# Fitting an antibody Fv around a tryptophan loop

A tryptophan in a loop between helices sits at the heart of this site on the target, a DUF6869 domain-containing protein from Gammaproteobacteria. Every structure here is a computed model, and every outcome is a prediction drawn from such models rather than a measurement.

Target: MDESLSTKWIEYHATGNKDLFWAWEELESMVRKAPEHAWLQILDIAAATENQEVLSSLAAGPLEDLIALHGLNFIERLETKARQNPEIARLVTGVWRNNIPDSVWERLHAIQTKYS

Starting Fv: VH: EVQLLESGGGLVQPGGSLRLSCAASGFTFSESFMSWVRQAPGKGLEWVSSIIPYSGFTYYADSVKGRFTISRDNSKNTLYLQMNSLRAEDTAVYYCARFSQIYTDSDTNQPVWGQGTTVTVSS VL: QAVLTQPASLSASPGASASLTCTLRSGISVGGYNIYWYQQKPGSPPQYLLRYNSDSDKQQGSGVPSRFSGSKDASANAGILLISGLQSEDEADYYCMIVHRGMLVFGGGTKLTVL

A model of the two together, with the target as the first chain:
């Protein structure tokens, strides 16, 4: 992961500074082209902030997209991280079912209901 | 029967504050994605804010960020919208709405709208 | 740039069909989204009509007649609400909606007139 990217991604979503839009674009590209790096980057962002607006954007943006595009590869890892880390379990509750297949969604949704 | 009942609207001067409430019944409120959607006179629907179940993550339209706060009290089955620094363009009917992320069975988790409460911001 | 674009108005005759479109902006693919549709009559709150993602993943609203149906046109990047056998009570405003980045995004609405 790139700690500079995490810092700028967080700042972009906390402030709306359009000069930082490149950070948004970079993580969007990573989710599609380099999902293993995107996974680590999402975890790094989640660990680096307690800002609720940033975390809600992380869940409904990059995490949701990662699961929609690559969920079969990541759902088991997501389950493991959510069991170990309440912040990740909370993050998962912000994921909508947009183009997520049944088998992945059932497992993701189980995390959401256990958090409650 | 699923019901959403908004209250707390009224006439307020610019810069003033109001708190809207939405009493929910007939469904599991704590598991529901809840939103406020407004409609200015003669205009379309404008999403204002949402709060997700469980974590309580909140989302806001750019037009209301920093001025409005959505919250919920699951023990009272009530959704709130605290509106501060009100402006003339906030004049609208405010609807409470239930949406659901849950896809387990099809029929009982469809979107539901309340009757609306009117907020008028005028000198 | 508006995320969802709907034509402002549409007219059709009783008994005919109306096809209401909801076009997603460039960069957002209709294939990735549930498309929700709402009907609103003057003086009333919106009412849920249906949700469409695919033929195997859709939901008809309670009490909504089967002559209302949803689909997608991938080549136009659009969701579609089809109303067949138009009746005078179908005259209303129609809104599409998606959930994008945790936000509810409404189209501008289409006023359907039945003449």
């Amino acid at each position: 992961m790139d700690e500079s990217l995490s810092t700028k991604w967080i700042e972009y979503h906390a402030t709306g500074n359009k000069d930082l839009f490149w950070a948004w674009e970079e993580l969007e590209s990573m989710v599609r082209k380099a999902p293993e790096h995107a996974w680590l980057q999402i975890l790094d962002i989640a660990a680096a902030t307690e800002n609720q607006e940033v975390l809600s954007s992380l869940a409904a943006g990059p995490l949701e997209d990662l699961i929609a595009l690559h969920g079969l590869n990541f759902i088991e890892r997501l389950e493991t991280k959510a069991r170990q880390n309440p912040e990740i379990a909370r993050l998962v509750t912000g994921v909508w079912r947009n183009n997520i297949p049944d088998s992945v969604w059932e497992r993701l949704h189980a995390i959401q209901t256990k958090y409650s | 029967e699923v019901q959403l009942l908004e209250s707390g609207g009224g006439l307020v001067q610019p810069g003033g504050s109001l708190r809207l409430s939405c009493a929910a019944s007939g469904f599991t409120f704590s598991e529901s994605f809840m939103s406020w959607v407004r409609q200015a006179p003669g205009k379309g629907l404008e999403w204002v804010s949402s709060i997700i179940p469980y974590s309580g993550f909140t989302y806001y339209a750019d037009s209301v960020k920093g001025r409005f706060t959505i919250s919920r009290d699951n023990s009272k089955n009530t959704l709130y919208l605290q509106m501060n620094s009100l402006r003339a363009e906030d004049t609208a009917v405010y609807y409470c709405a239930r949406f659901s992320q849950i896809y387990t069975d099809s029929d009982t988790n469809q979107p539901v709208w309340g009757q609306g409460t009117t907020v008028t911001v005028s000198s | 740039q508006a995320v969802l674009t709907q034509p402002a108005s549409l007219s059709a005759s009783p008994g005919a069909s109306a096809s209401l479109t909801c076009t997603l902006r460039s960069g957002i693919s209709v294939g990735g989204y549930n498309i929700y549709w709402y009907q609103q009559k003057p003086g009333s709150p919106p009412q849920y009509l249906l949700r469409y993602n695919s033929d195997s993943d859709k939901q008809q609203g309670s009490g909504v007649p089967s002559r209302f149906s949803g689909s997608k046109d991938a080549s136009a990047n659009a969701g579609i609400l089809l109303i067949s056998g138009l009746q005078s009570e179908d005259e209303a405003d129609y809104y599409c909606m998606i959930v994008h980045r945790g936000m509810l995004v409404f189209g501008g609405g289409t006023k359907l007139t039945v003449l």

Numbering is sequential along each chain, not by an antibody scheme. Initially, VH Phe33, VH Gln101 and VL Val99 surround target Trp96, CDR-H2 lies against the neighboring helices, and CDR-L1 meets target Arg97 and Asn98. Each mutant is compared with the best design so far, the parent sequence.

## 1. VH Ser100→Thr

VH Ser100, in CDR-H3, only grazes target Trp96. The mutation is computed to be favorable and enters the parent sequence.

Threonine is just as peripheral, but its neighbors shift. VH Gln101 and Ile102 gain hydrogen bonds to target Arg97, while VH Tyr103 leaves that arginine and replaces VH Ile102 against target His109. The β-branched side chain may act by adjusting the loop's shape.

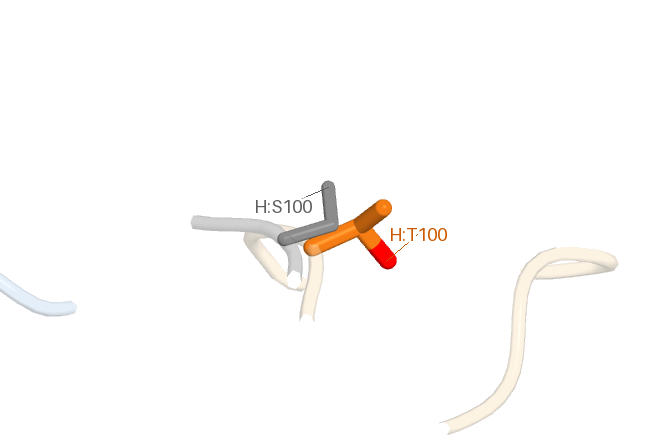
VH Ser100→Thr, with the old side chain gray and the new one orange; target residues, blue in other close-ups, are too distant to appear. Dashes in these pictures mark polar contacts in a single prediction; the text follows the consensus of the predictions, so the two can differ.

## 2. VH Ile102→Trp

VH Ile102 hydrogen-bonds through its backbone to target Arg97 and Trp105. This mutant comes out behind in the prediction and is dropped.

The indole rests against target Trp105 and His109, but the backbone bonds disappear, as does VH Tyr103's contact with that histidine. The added packing apparently does not repay those losses.

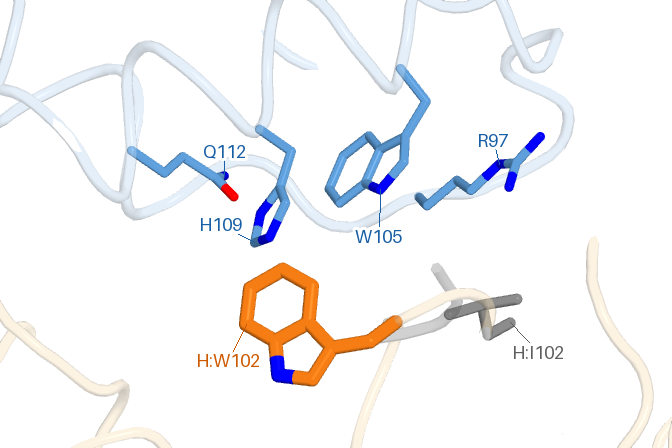
VH Ile102→Trp beside target Arg97, Trp105, His109 and Gln112.

## 3. VL Asn34→Asp

In CDR-L1, VL Asn34 hydrogen-bonds to the backbone of target Arg97. The modelled interface deteriorates sharply, so asparagine stays.

Aspartate scarcely reaches the arginine, and VH Ile102 also loses its bond there. A carboxylate cannot donate a hydrogen bond as an amide does, which probably matters beside this stretch of backbone.

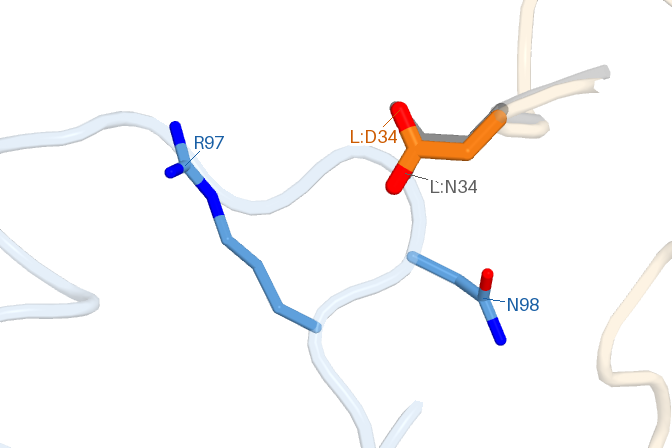
VL Asn34→Asp with target Arg97 and Asn98.

## 4. VH Tyr54→Thr/VL Arg101→Ile

VH Tyr54, in CDR-H2, lies against target Thr93, Gln112, Thr113 and Ser116, while VL Arg101, in CDR-L3, forms a salt bridge with target Glu28. The pair is computed to be strongly unfavorable and is discarded.

No reliable pose emerges. Losing either the broad ring or the charge could contribute, and their effects cannot be separated.

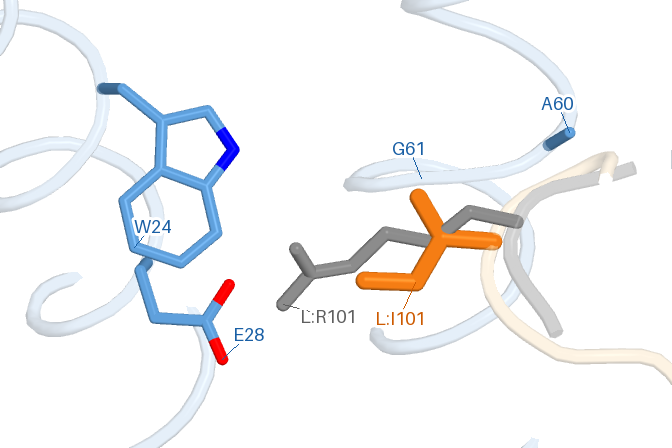
VL Arg101→Ile overlaid on the parent's pose, near target Trp24, Glu28, Ala60 and Gly61.

## 5. VH Ile52→Gly/VH Gln101→Phe

VH Ile52, in CDR-H2, leans on target Thr93. VH Gln101 hydrogen-bonds to the backbone of target Val95 and Arg97 and contacts target Trp96 and Trp105. The mutant falls far behind the parent sequence in the prediction.

Its placement is uncertain. Plausibly, glycine leaves a gap while phenylalanine forfeits the hydrogen bonds, but neither can be blamed alone.

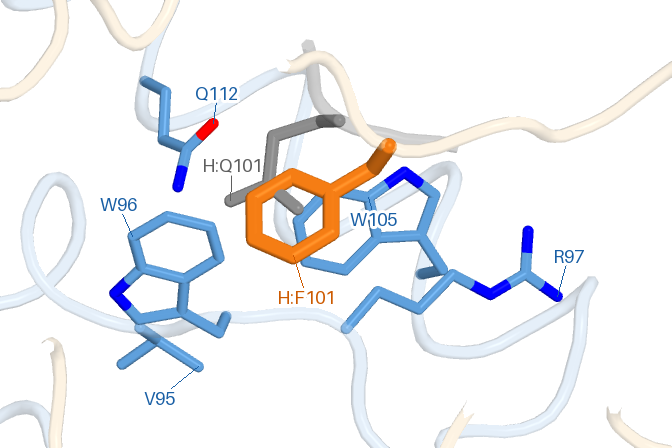
VH Gln101→Phe among target Val95, Trp96, Arg97, Trp105 and Gln112.

## 6. VH Gln101→Trp

Here VH Gln101, with its bonds to the target loop's backbone, changes alone. The result is computed to be highly unfavorable, and glutamine is retained.

The complex cannot be modelled with confidence. My inference is that this position suits a slender amide that can both donate and accept hydrogen bonds, which neither aromatic replacement offers.

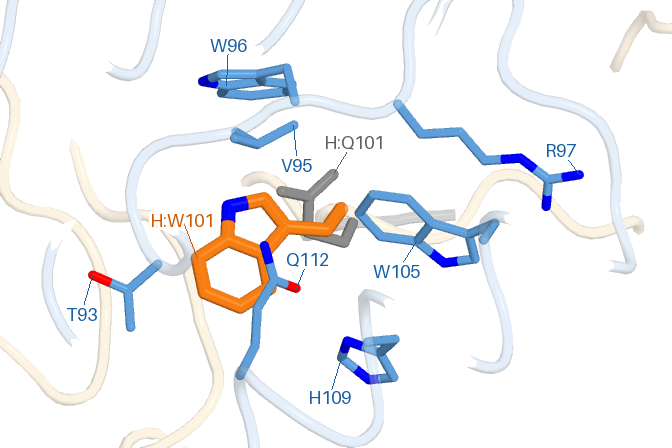
VH Gln101→Trp with target residues including Val95, Trp96, Arg97 and Trp105.

## 7. VH Pro53→Lys

VH Pro53, in CDR-H2, makes only glancing contact with target Thr93. The modelled interface deteriorates markedly, and the parent sequence stands.

Lysine brushes target His109, Gln112 and Ser116. VH Ser55 loses its packing against target Thr93, and VH Gln101 bonds to that threonine's backbone while losing its bond to target Arg97 and its contact with target Trp105. Proline may therefore serve to position its neighbors.

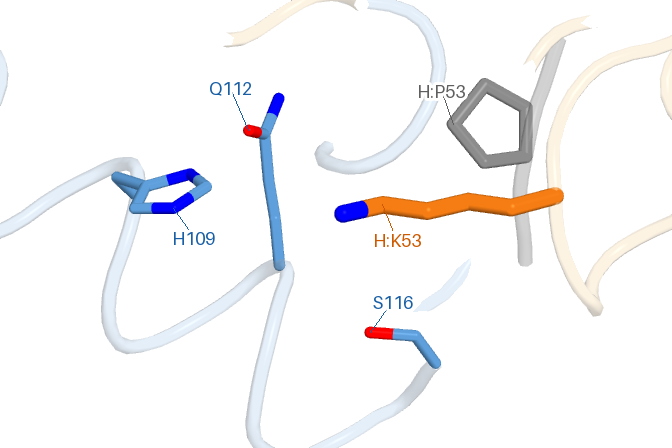
VH Pro53→Lys near target His109, Gln112 and Ser116.

## 8. VL Val99→Trp

VL Val99, in CDR-L3, sits against target Trp96, and its backbone hydrogen-bonds to target Asn98. Tryptophan comes out behind in the prediction and is not kept.

Both interactions survive, so the contacts do not explain the decline. Crowding by the larger ring is one possibility.

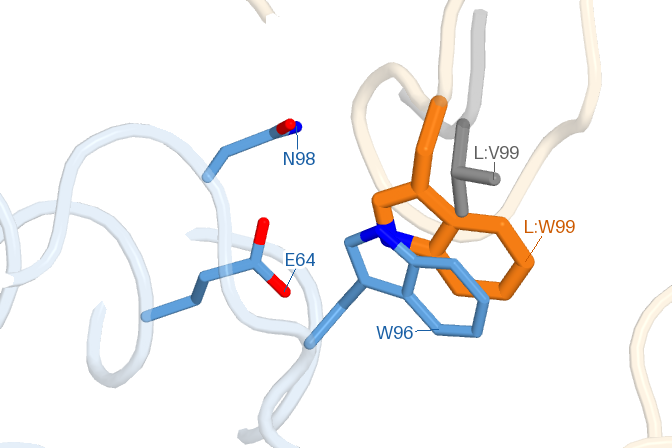
VL Val99→Trp beside target Glu64, Trp96 and Asn98.

## 9. VL Arg101→Asn/VL Gly102→Arg

VL Arg101 pairs with target Glu28, and the adjacent VL Gly102 skims target Ala60. This combination is computed to be very unfavorable, leaving the parent sequence unchanged.

There is no trustworthy pose to inspect. Arginine may not fit where glycine approached the helix, although the other mutation could also contribute.

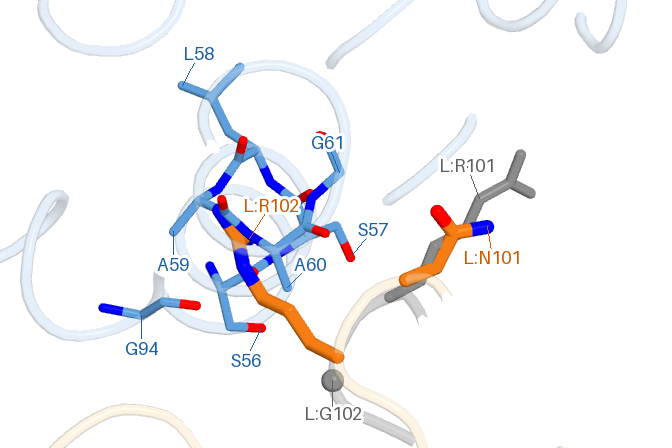
VL Arg101→Asn/VL Gly102→Arg overlaid on the parent's pose, with target Ser56 through Gly61 and Gly94.

## 10. VL Gly32→Arg/VL Arg101→Ser

VL Gly32, in CDR-L1, lightly touches target Asn98 and Asn99, while VL Arg101 holds its salt bridge to target Glu28. The modelled interface improves, and both mutations are carried forward.

VL Arg32 forms salt bridges with target Glu64 and Asp65, lies against target Ala68 and hydrogen-bonds to the backbone of target Asn98. VL Ser101 merely grazes target Ala60 and Gly61. The new contacts plausibly outweigh the lost bridge, though neither mutation is tested alone.

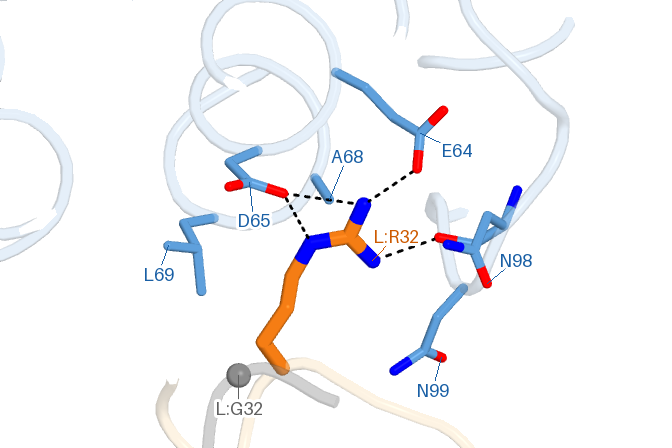
VL Gly32→Arg, with the earlier binder overlaid on the new pose, near target Glu64, Asp65, Ala68 and Asn98.

## 11. VH Ile52→Glu

VH Ile52 supplies a nonpolar contact with target Thr93. Glutamate comes out far behind in the prediction and is set aside.

The model finds no dependable arrangement. Burying a charge here is probably costly, and glutamate, like the earlier glycine, gives up the branched hydrophobic surface.

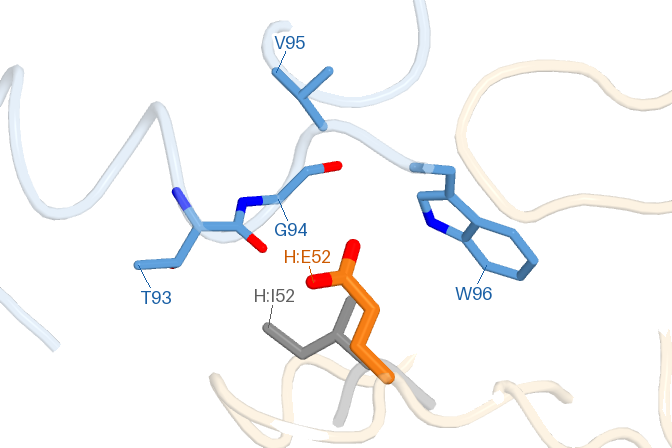
VH Ile52→Glu overlaid on the parent's pose, beside target Thr93, Gly94, Val95 and Trp96.

## 12. VL Arg32→Gln

VL Arg32 bridges target Glu64 and Asp65 and also contacts target Ala68 and Asn98. The prediction is essentially level, and the parent sequence keeps arginine.

Glutamine hydrogen-bonds to target Asp65 and the target's own Arg32, while VH Gln101 regains a bond to the backbone of target Val95. A long polar side chain seems sufficient here, even without a positive charge.

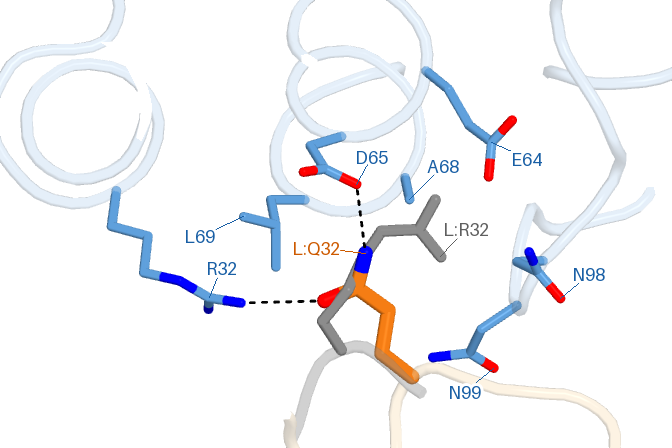
VL Arg32→Gln with target residues including Arg32, Glu64, Asp65 and Asn98.

## 13. VL Asn34→Tyr

In the current parent's model, VL Asn34 only brushes target Asn99. Tyrosine is computed to be unfavorable and is not adopted.

The ring makes marginal contact with target Arg97, Asn98 and Asn99, and VH Tyr54 picks up target Thr93. These contacts do not clearly explain the loss, but together with the aspartate result it suggests a preference for a small, neutral amide.

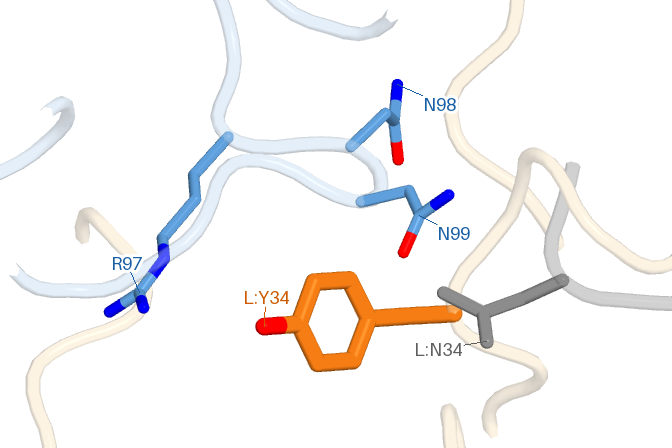
VL Asn34→Tyr alongside target Arg97, Asn98 and Asn99.

## 14. VH Tyr54→His/VH Phe57→Glu

VH Tyr54 rests on target Gln112 and Ser116, and its CDR-H2 neighbor VH Phe57 nestles among target Leu55, Ser56, Arg90, Leu91 and Gly94. The modelled interface deteriorates severely, so both original residues remain.

The mutant's pose is unresolved. I suspect the carboxylate placed beside the leucines, but the histidine may share responsibility.

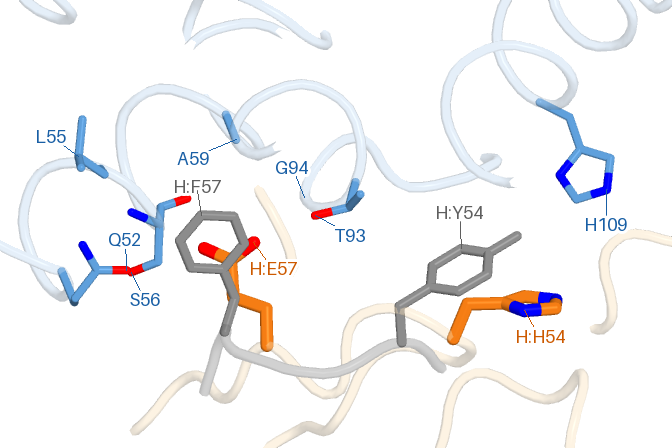
VH Tyr54→His/VH Phe57→Glu overlaid on the parent's pose, near target Leu55, Ser56, Thr93, Gly94 and His109.

## 15. VH Ile102→Asp/VH Tyr103→Glu

In CDR-H3, VH Ile102 now lies against target His109, and VH Tyr103 just reaches target Arg97. The mutant comes out ahead in the prediction and becomes the parent sequence.

VH Asp102 has no persistent target contact, and VH Glu103 only skirts target Arg97, Asp102 and Trp105. Direct contacts do not account for the gain. Longer-range attraction to target Arg97 is conceivable, but neither mutation can be credited individually.

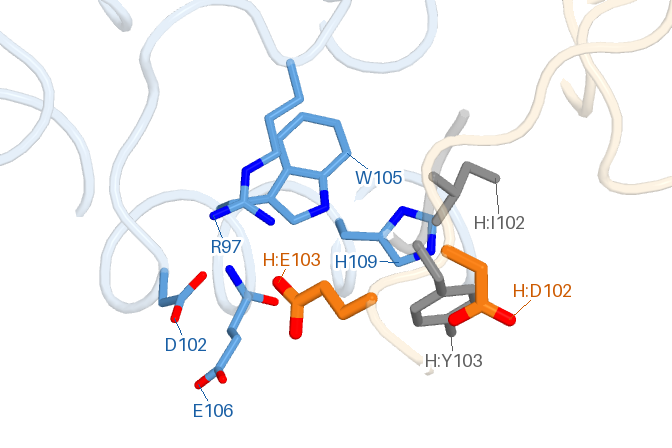
VH Ile102→Asp/VH Tyr103→Glu near target Arg97, Asp102, Trp105, Glu106 and His109.

## The resulting design and the target's preferences

Mutant 15 is the best design overall: VH: EVQLLESGGGLVQPGGSLRLSCAASGFTFSESFMSWVRQAPGKGLEWVSSIIPYSGFTYYADSVKGRFTISRDNSKNTLYLQMNSLRAEDTAVYYCARFTQDETDSDTNQPVWGQGTTVTVSS VL: QAVLTQPASLSASPGASASLTCTLRSGISVGRYNIYWYQQKPGSPPQYLLRYNSDSDKQQGSGVPSRFSGSKDASANAGILLISGLQSEDEADYYCMIVHSGMLVFGGGTKLTVL

It carries VH Ser100→Thr/Ile102→Asp/Tyr103→Glu and VL Gly32→Arg/Arg101→Ser. It comes out far ahead of the starting Fv in the prediction, with a confidently modelled interface.

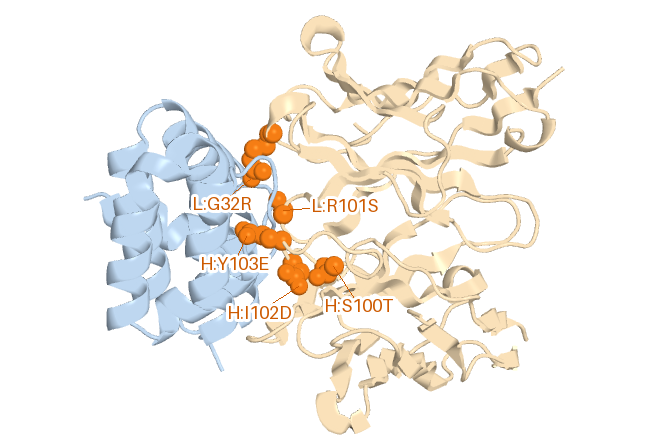
The whole final complex, with the target pale blue, the binder pale orange and side chains that differ from the start as orange spheres.

The predictions favor enclosing target Trp96 with the hydrophobic VH Phe33, VH Phe99 and a compact VL Val99, while amides at VH 101 and VL 34 hydrogen-bond to the loop's backbone. Against the helices, they favor keeping CDR-H2 intact, with nonpolar VH Ile52, rigid Pro53, hydrogen-bonding Ser55 and aromatic Tyr54, Phe57 and Tyr59.

Toward target Glu64 and Asp65, arginine or glutamine serves at VL 32, in combination with serine at VL 101. In CDR-H3, the models prefer threonine at VH 100 and an acidic pair at VH 102 and 103.

They disfavor tryptophan at VH 101, VH 102 or VL 99, tyrosine or aspartate at VL 34, glutamate at VH 52 and lysine at VH 53. This target appears to accept new charge at the rim of the interface, while extra bulk or charge near its center is best avoided.